An arginine lying beside a cluster of phenylalanines is the most distinctive residue of this largely helical site. The target is an ECF-subfamily RNA polymerase sigma-70 factor from Bacteroidota, and the design is an 84-residue minibinder. All structures and binding effects here come from computation, not measurement.

Target sequence: MENATLHNEKELLQQAAAGSEAAFKALFMHYWPQVYGTSLHLTKSPEQAKDLAQDLFLKLWENRTKLAEVSNVAAYLYTSSRNLVIDYQRKKVFNADNVDYLIQFFTSSDTTAQQKLEYRELEEALAAAVNTLPDKTKEVFRLSRYEGLSHDEIAQQLGISVHSSRTYITRALAEIREQLSNHSDSLTLLFILFISRK

Starting binder: MSKEEKIKKIMGFLIYKLAEAFWNDEDPFESLKKAVEEIKKEYPEFAEKAIKQIKIYEEFKDFDEIAIVIILYLLKELQKILKE

The predicted pose of the binder on its target:
Amino acid sequence: MENATLHNEKELLQQAAAGSEAAFKALFMHYWPQVYGTSLHLTKSPEQAKDLAQDLFLKLWENRTKLAEVSNVAAYLYTSSRNLVIDYQRKKVFNADNVDYLIQFFTSSDTTAQQKLEYRELEEALAAAVNTLPDKTKEVFRLSRYEGLSHDEIAQQLGISVHSSRTYITRALAEIREQLSNHSDSLTLLFILFISRK
Amino acid sequence: MSKEEKIKKIMGFLIYKLAEAFWNDEDPFESLKKAVEEIKKEYPEFAEKAIKQIKIYEEFKDFDEIAIVIILYLLKELQKILKE
């Protein structure tokens, strides 16, 4: 009886989700080269790639009930590996003091308290500018810049073309830049704040 | 110019170019690579390491997820290269 083959992958996923160590081991043995290879490609370090691949499969076992929902295992593992590498890299470099250090490059203020007041006022000015946008332009801008959707995702979600999504963003950005034109470093500071959110 | 003034100048320029790309809806990886090439004559060791690492980060394809990691990596690398 051949219960560990890839043509039985859906069954193995259901069994692993139900707690079968044997089914999970079959999935692990088959997909380890892909997960290790992805991690190695992205880290360029065999030792880090091994540790990350092992951590990924440990986390998959701990959250194994979600395996029942997986339709494309290779794609799921690629995305999981990529996200784990991102999280690892973020932990290595992310420090709130380093972000505050970068922020000071673009503020006029000398203290952290004054800098925080300055960018709070800037966020309020951006919100006001966004509120003046026509409804569709505003909607596309929020999906793109606040929620991080690609133009393809925006097009699919709103039932518009990718070209229209780009046009709405171009119009939104032109209007916002005009309204914030006396704050040339302001858009750079807002950029740092957007990329620093988690 | 002091170490801190050099770091502020270089990182300020790179972040400004990334922000410009972000707000102009331009490719941020291409914009960053071009910005690094502009300083290559003055900082060749940094530029070489930066370009190599940016290409690795480009594999993530979603700049918003990796942007802060890229920027802080570049800061850390620049601080290391400019140490006295």

That arginine is the target's Arg145. Each trial makes replacements in the binder and is compared with the parent, the best design so far.

## Trial 1: Phe22→Leu, Leu75→Pro

Phe22, in helix 1, rests against the target's Arg145, Phe191 and Phe194, with a backbone hydrogen bond to Arg145. Leu75, in helix 4, meets target Tyr101 and Leu102. Against the parent, the pair is logged as far worse in predicted binding. No reliable pose emerges. Leucine offers less surface and proline probably disrupts the helix; either could be responsible.

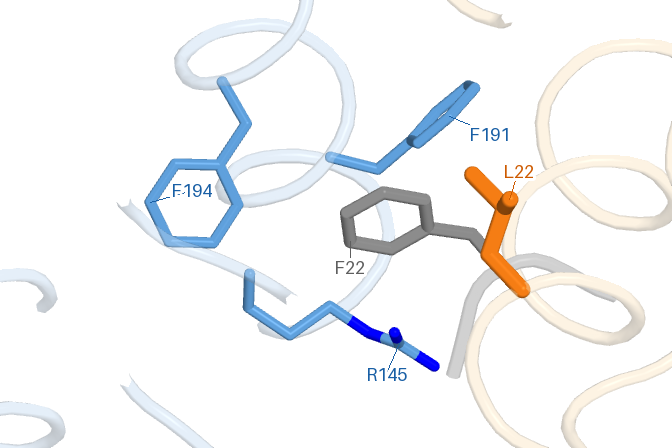
Phe22→Leu overlaid on the parent's pose by Arg145, Phe191 and Phe194, with the old side chain gray, the new orange and target residues blue. Only one of the repeated predictions is pictured each time, with dashes for its possible hydrogen bonds; the text goes by what most predictions agree on, which may be fewer bonds.

## Trial 2: Glu59→Asp, Phe60→Tyr

Both sit in a loop. Glu59 touches target His41, while Phe60 contacts Leu42, Arg82 and Ile86. The thing to know is that this pair weakens the predicted interaction. Asp59 only grazes Arg82, and Tyr60 keeps Arg82 and Ile86 but loses Leu42 and a backbone hydrogen bond to Arg82. The shorter acid or the added hydroxyl may unsettle the loop.

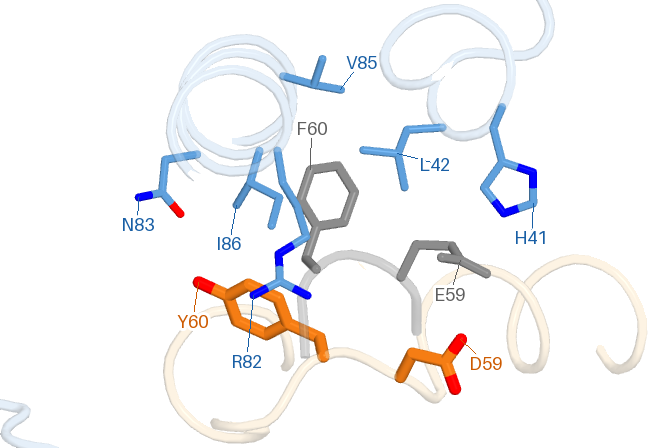
Glu59→Asp and Phe60→Tyr near target His41, Leu42, Arg82 and Ile86.

## Trial 3: Lys8→Trp, Asp25→Val

Lys8, in helix 1, lies on target Phe105. Loop residue Asp25 forms a salt bridge with Arg145, hydrogen-bonds to His151 and touches Ile169. As a variant of the parent, this is a weaker predicted binder. Trp8 adds target Tyr101 and Leu102, while Val25 shifts to Thr170 and Leu173. The extra packing may not repay the loss of the carboxylate's polar bonds.

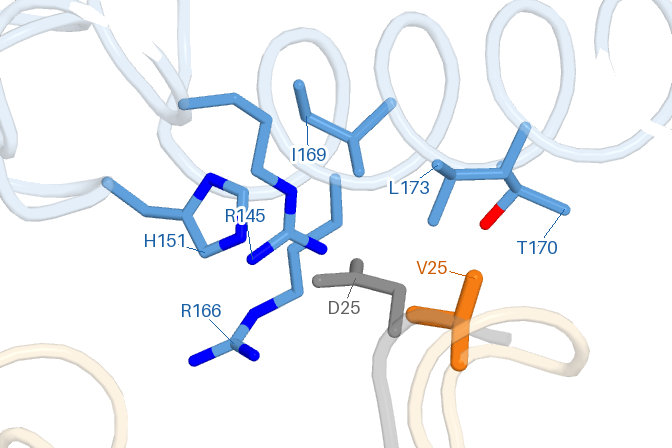
Asp25→Val among target Arg145, His151, Thr170 and Leu173.

## Trial 4: Phe22→Tyr, Trp23→Ile

Phe22 sits against the target's Arg145, Phe191 and Phe194. Its helix 1 neighbor Trp23 contacts Phe141, Leu173, Leu187 and Phe194, with hydrogen bonds to Arg177 and the Leu187 backbone. The variant shows greatly reduced binding in the model, and its placement is uncertain. Isoleucine lacks the indole's breadth and NH donor, and the tyrosine hydroxyl may also suit this oily patch poorly.

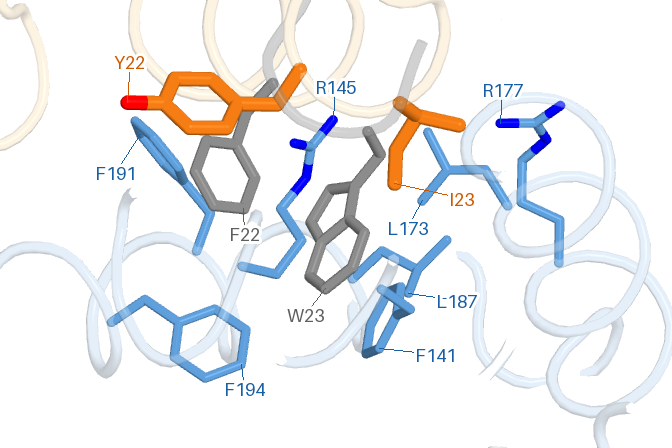
Phe22→Tyr and Trp23→Ile overlaid on the parent's pose near target Phe141, Arg145 and Phe194.

## Trial 5: Trp23→Lys, Val69→Leu

Trp23 occupies the hydrophobic patch around target Leu173 and Leu187. Val69, in helix 4, touches Gln89 and Arg90. On a quick pass, the pair seems to hurt predicted binding. The binder shifts, leaving Lys23 brushing target Ser181 and Ser184 and Leu69 on Arg90 alone. New salt bridges form elsewhere, but the charged lysine probably cannot replace the ring's packing.

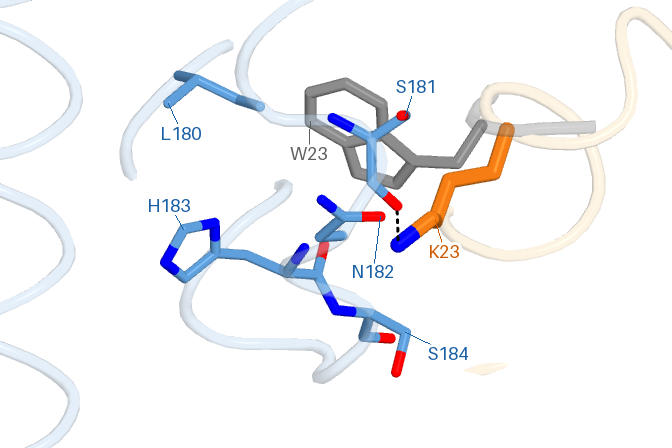
Trp23→Lys near target Ser181 and Ser184, with the parent overlaid on the new pose.

## Trial 6: Lys8→Trp, Asp62→Gly

Lys8 contacts target Phe105, and loop residue Asp62 only skims Arg82. The annotation reads: probably a worse binder, by prediction. Trp8 lies on target Asn98, Tyr101 and Leu102, and Gly62 grazes Gly148. The binder's Glu4, Ile7 and Met11 lose contacts with target Tyr101 or Phe105. The bulky ring may displace helix 1, though glycine could also loosen the loop.

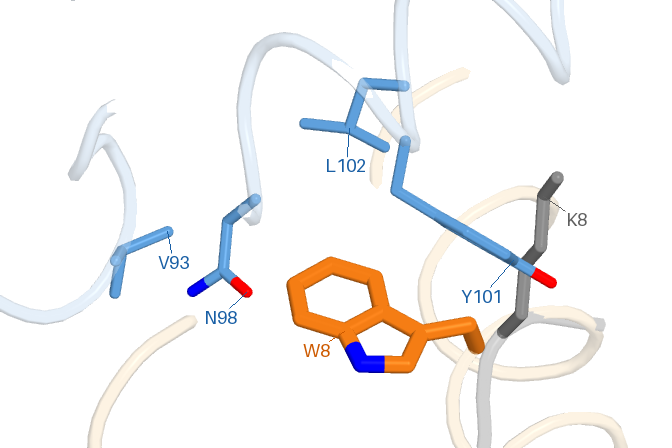
Lys8→Trp by target Asn98, Tyr101 and Leu102, with the parent overlaid on the new pose.

## Trial 7: Trp23→Lys, Val69→Ala

Trp23 again starts in its hydrophobic patch, and Val69 against target Gln89 and Arg90. The logged prediction is far worse than the parent, with no dependable pose. This variant differs from trial 5 only at position 69, suggesting that side-chain bulk there helps hold the binder once Trp23 is gone.

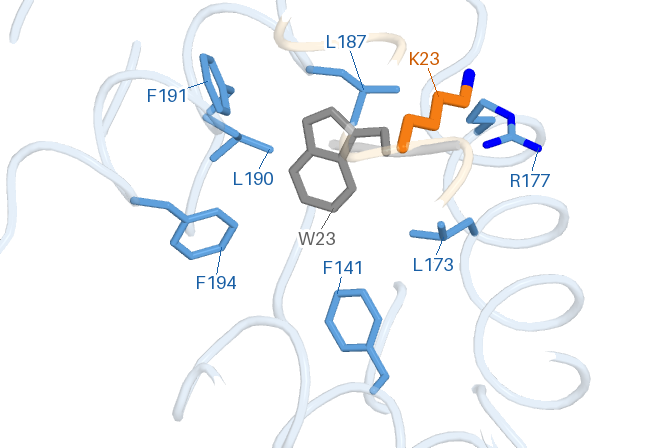
Trp23→Lys overlaid on the parent's pose among target Phe141, Leu173 and Leu187.

## Trial 8: Trp23→Leu, Gln79→Trp

Trp23 both packs against and hydrogen-bonds to target Leu187, while Gln79, in helix 4, hardly reaches Tyr101. The point to note is that the pair sharply weakens the computed interaction. The model cannot place the binder with confidence. Trp79 may contribute, but the pattern at position 23 suggests that hydrophobicity alone cannot substitute for the indole.

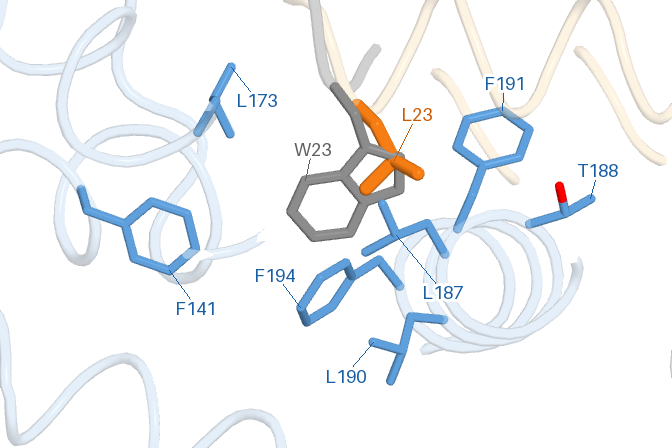
Trp23→Leu overlaid on the parent's pose near target Phe141, Leu187 and Phe194.

## Trial 9: Phe63→Gln, Leu75→Ile

In helix 4, Phe63 touches target Phe191, and Leu75 meets Tyr101 and Leu102. Relative to the parent, this variant is expected to bind more weakly. Gln63 merely brushes Arg82 and Asn83, and Ile75 keeps only Tyr101. Both replacements give up hydrophobic contact, a plausible cause.

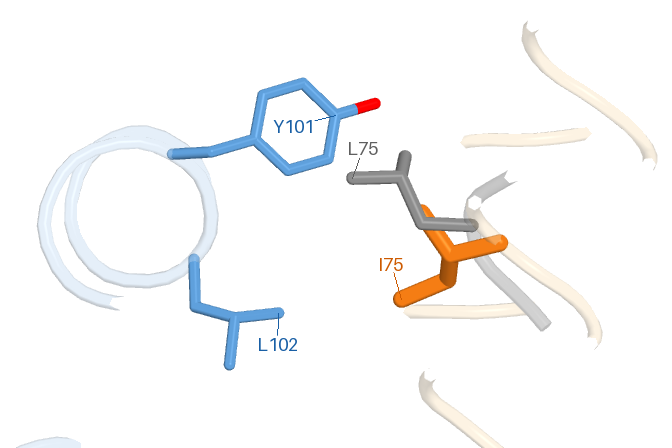
Leu75→Ile beside target Tyr101 and Leu102.

## Trial 10: Phe60→Gly, Phe63→Met

Phe60 leans on target Leu42, Arg82 and Ile86, and Phe63 on Phe191. The variant shows reduced predicted binding. Neither new residue holds a steady contact, and the binder moves, forming salt bridges to target Arg145 and Arg166. These apparently do not compensate for two lost rings.

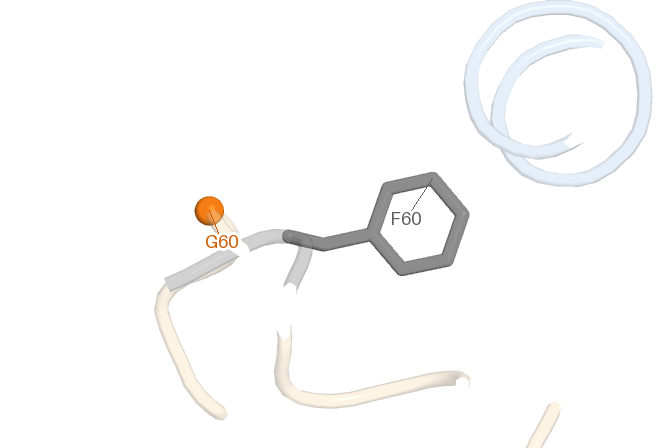
Phe60→Gly with the parent overlaid on the new pose and no target residue near enough to draw.

## Trial 11: Ile56→Val, Glu65→Pro

Ile56, in helix 3, contacts target Leu42 and Lys44. Glu65, early in helix 4, forms a salt bridge with Arg82. At a glance, the pair seems to hurt modelled binding badly. No trustworthy pose results. Proline removes the charge and constrains the backbone, which may matter more than valine's shorter reach.

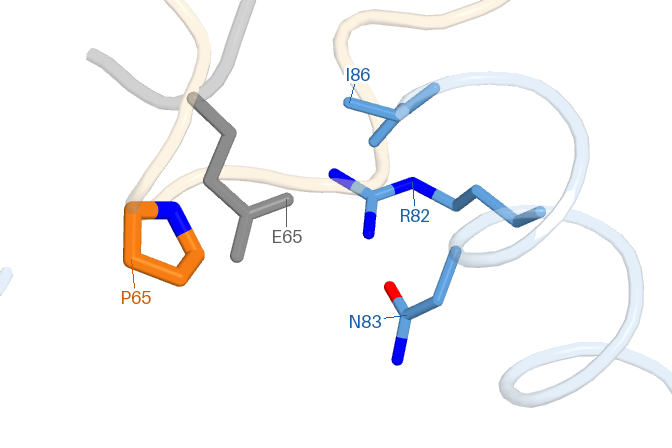
Glu65→Pro overlaid on the parent's pose near target Arg82, Asn83 and Ile86.

## Trial 12: Ile15→Gly, Ile56→Lys

Ile15, midway along helix 1, nestles among target Leu102, Phe106, Phe191 and Ile192. Ile56 touches Leu42 and Lys44. The pair is annotated as a probable loss in computed binding. Gly15 barely reaches Phe106 and Thr188, and Lys56 retains only Lys44. Glycine likely leaves a cavity, while the two lysines may repel.

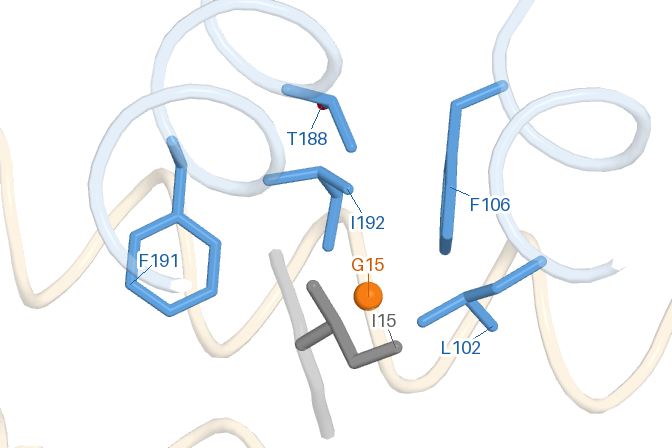
Ile15→Gly among target Leu102, Phe106, Phe191 and Ile192.

## Trial 13: Phe22→Trp, Asp64→Tyr

Phe22 contacts target Arg145, Phe191 and Phe194, whereas Asp64, in helix 4, scarcely touches Gly148. Against the parent, the pair is logged as better in predicted binding. Trp22 keeps the same partners and the backbone hydrogen bond, and Tyr64 reaches Phe191. More aromatic surface around that phenylalanine is a likely reason, though neither replacement is tested alone. Both carry forward into the new parent.

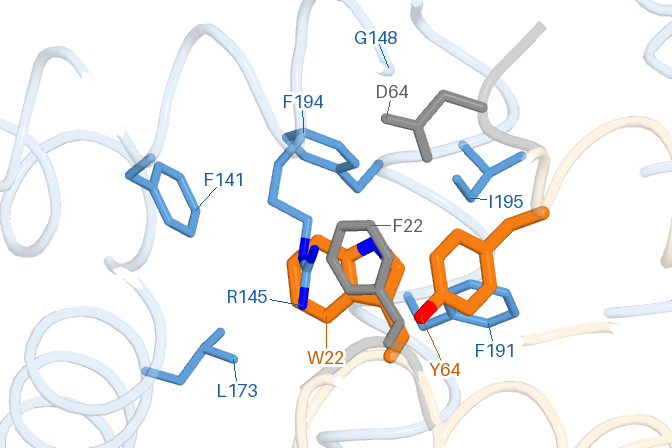
Phe22→Trp and Asp64→Tyr around target Arg145, Phe191 and Phe194.

## Trial 14: Asp25→Lys, Glu59→Asp

Asp25 pairs with target Arg145 and His151, and Glu59 now only skims Tyr78 and Arg82. The thing to know is that the predicted interaction becomes much weaker. No convincing pose is found. Lysine would put positive charge beside Arg145, a probable repulsion, although Asp59 has also appeared in a weaker variant before.

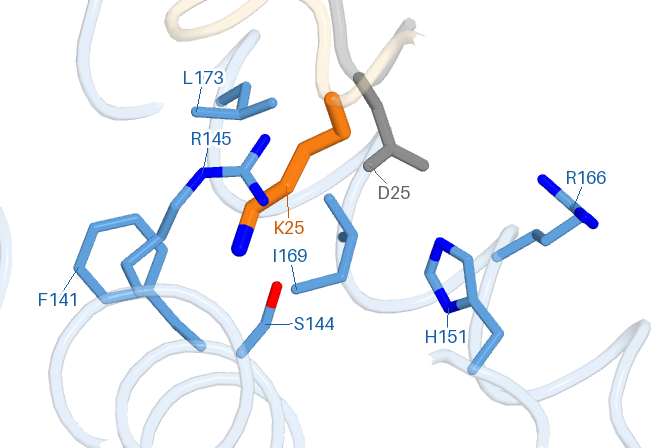
Asp25→Lys overlaid on the parent's pose by target Arg145, His151 and Ile169.

## Trial 15: Lys52→Trp, Phe60→Trp

Lys52, in helix 3, has no lasting target contact, and Phe60 lies on target Leu42, Arg82 and Ile86. As a variant of the parent, this is a stronger predicted binder. Trp52 meets target Lys44, and Trp60 keeps Arg82 and Ile86. Indoles can lie favorably along cationic side chains, which may help. The pose also shifts, restoring the binder's Glu4 and Ile7 to target Tyr101, so credit is hard to assign. This variant becomes the parent.

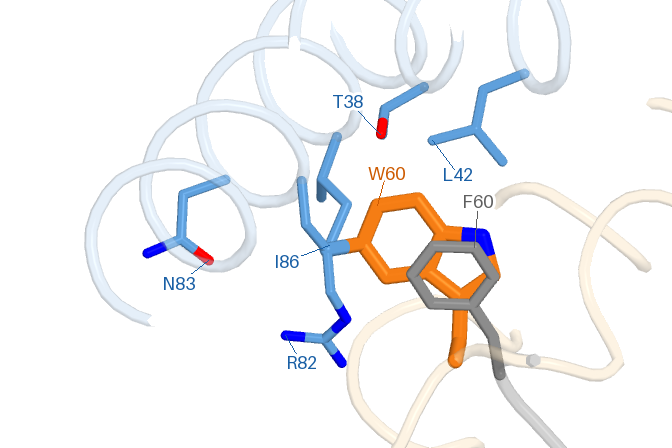
Phe60→Trp near target Leu42, Arg82 and Ile86.

## Trial 16: Tyr64→Leu, Ala67→Ile

In helix 4, Tyr64 covers target Phe191 and Ile195, and Ala67 touches Ile195. The variant shows sharply reduced binding in the model. Both new residues contact Ile195, but position 64 loses Phe191, and the binder's Trp22 loses target Phe141 and Leu173. The missing ring, or crowding by isoleucine, may disturb the whole aromatic cluster.

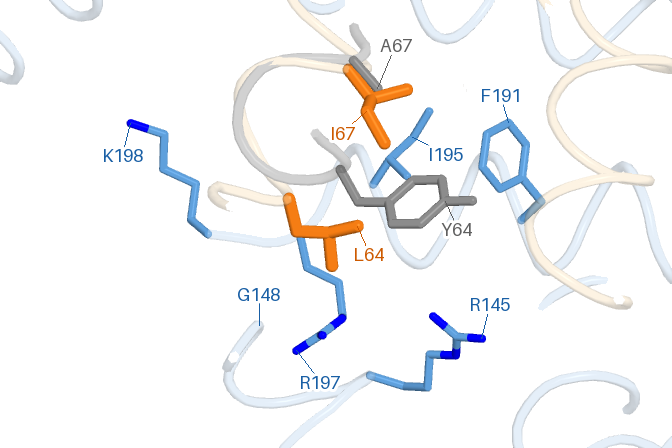
Tyr64→Leu and Ala67→Ile beside target Phe191 and Ile195.

## Trial 17: Trp22→Met, Ile68→Thr

Trp22 now spans target Phe141, Arg145, Leu173, Phe191 and Phe194. Ile68, in helix 4, contacts Val99 and Ser196. On a quick pass, the pair seems very damaging to predicted binding. Met22 keeps only Phe191, and Thr68 moves to Phe94. Methionine probably cannot fill the indole's space, and threonine adds polarity to a largely nonpolar contact.

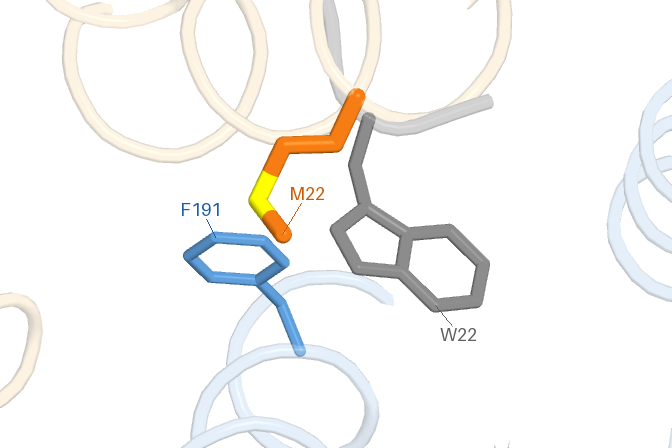
Trp22→Met by target Phe191, with the parent overlaid on the new pose.

## The final design

The best design comes from trial 15 and carries Phe22→Trp, Lys52→Trp, Phe60→Trp and Asp64→Tyr. It is predicted to bind far better than the start, with a confidently modelled interface.

Final binder: MSKEEKIKKIMGFLIYKLAEAWWNDEDPFESLKKAVEEIKKEYPEFAEKAIWQIKIYEEWKDFYEIAIVIILYLLKELQKILKE

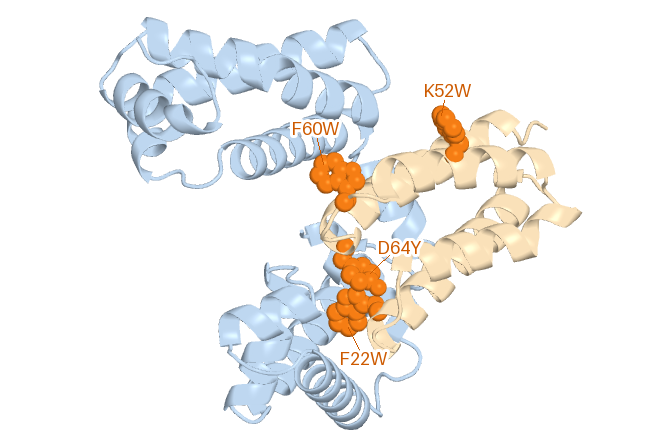
The final complex, with the target pale blue, the binder pale orange and the replaced side chains as orange spheres.

## What the target wants

Since replacements come in pairs, preferences at single positions are inferences. The predictions favor large aromatics around the target's Phe141, Leu173, Phe191 and Phe194: tryptophan at binder positions 22 and 23, and tyrosine at 64. Beside them, they favor Asp25, whose carboxylate meets target Arg145 and His151. On the flank, they favor tryptophans at 52 and 60, against target Lys44, Arg82 and Ile86. The binder's Ile15, Ile56, Ile68, Val69 and Leu75 supply aliphatic packing, while small Ala67 fits against target Ile195.

The predictions argue against smaller side chains at 22 and 23, loss or reversal of the charge at 25, tryptophan at 8, glycine at packed positions and proline in helix 4. New salt bridges elsewhere do not appear to make up for lost hydrophobic packing.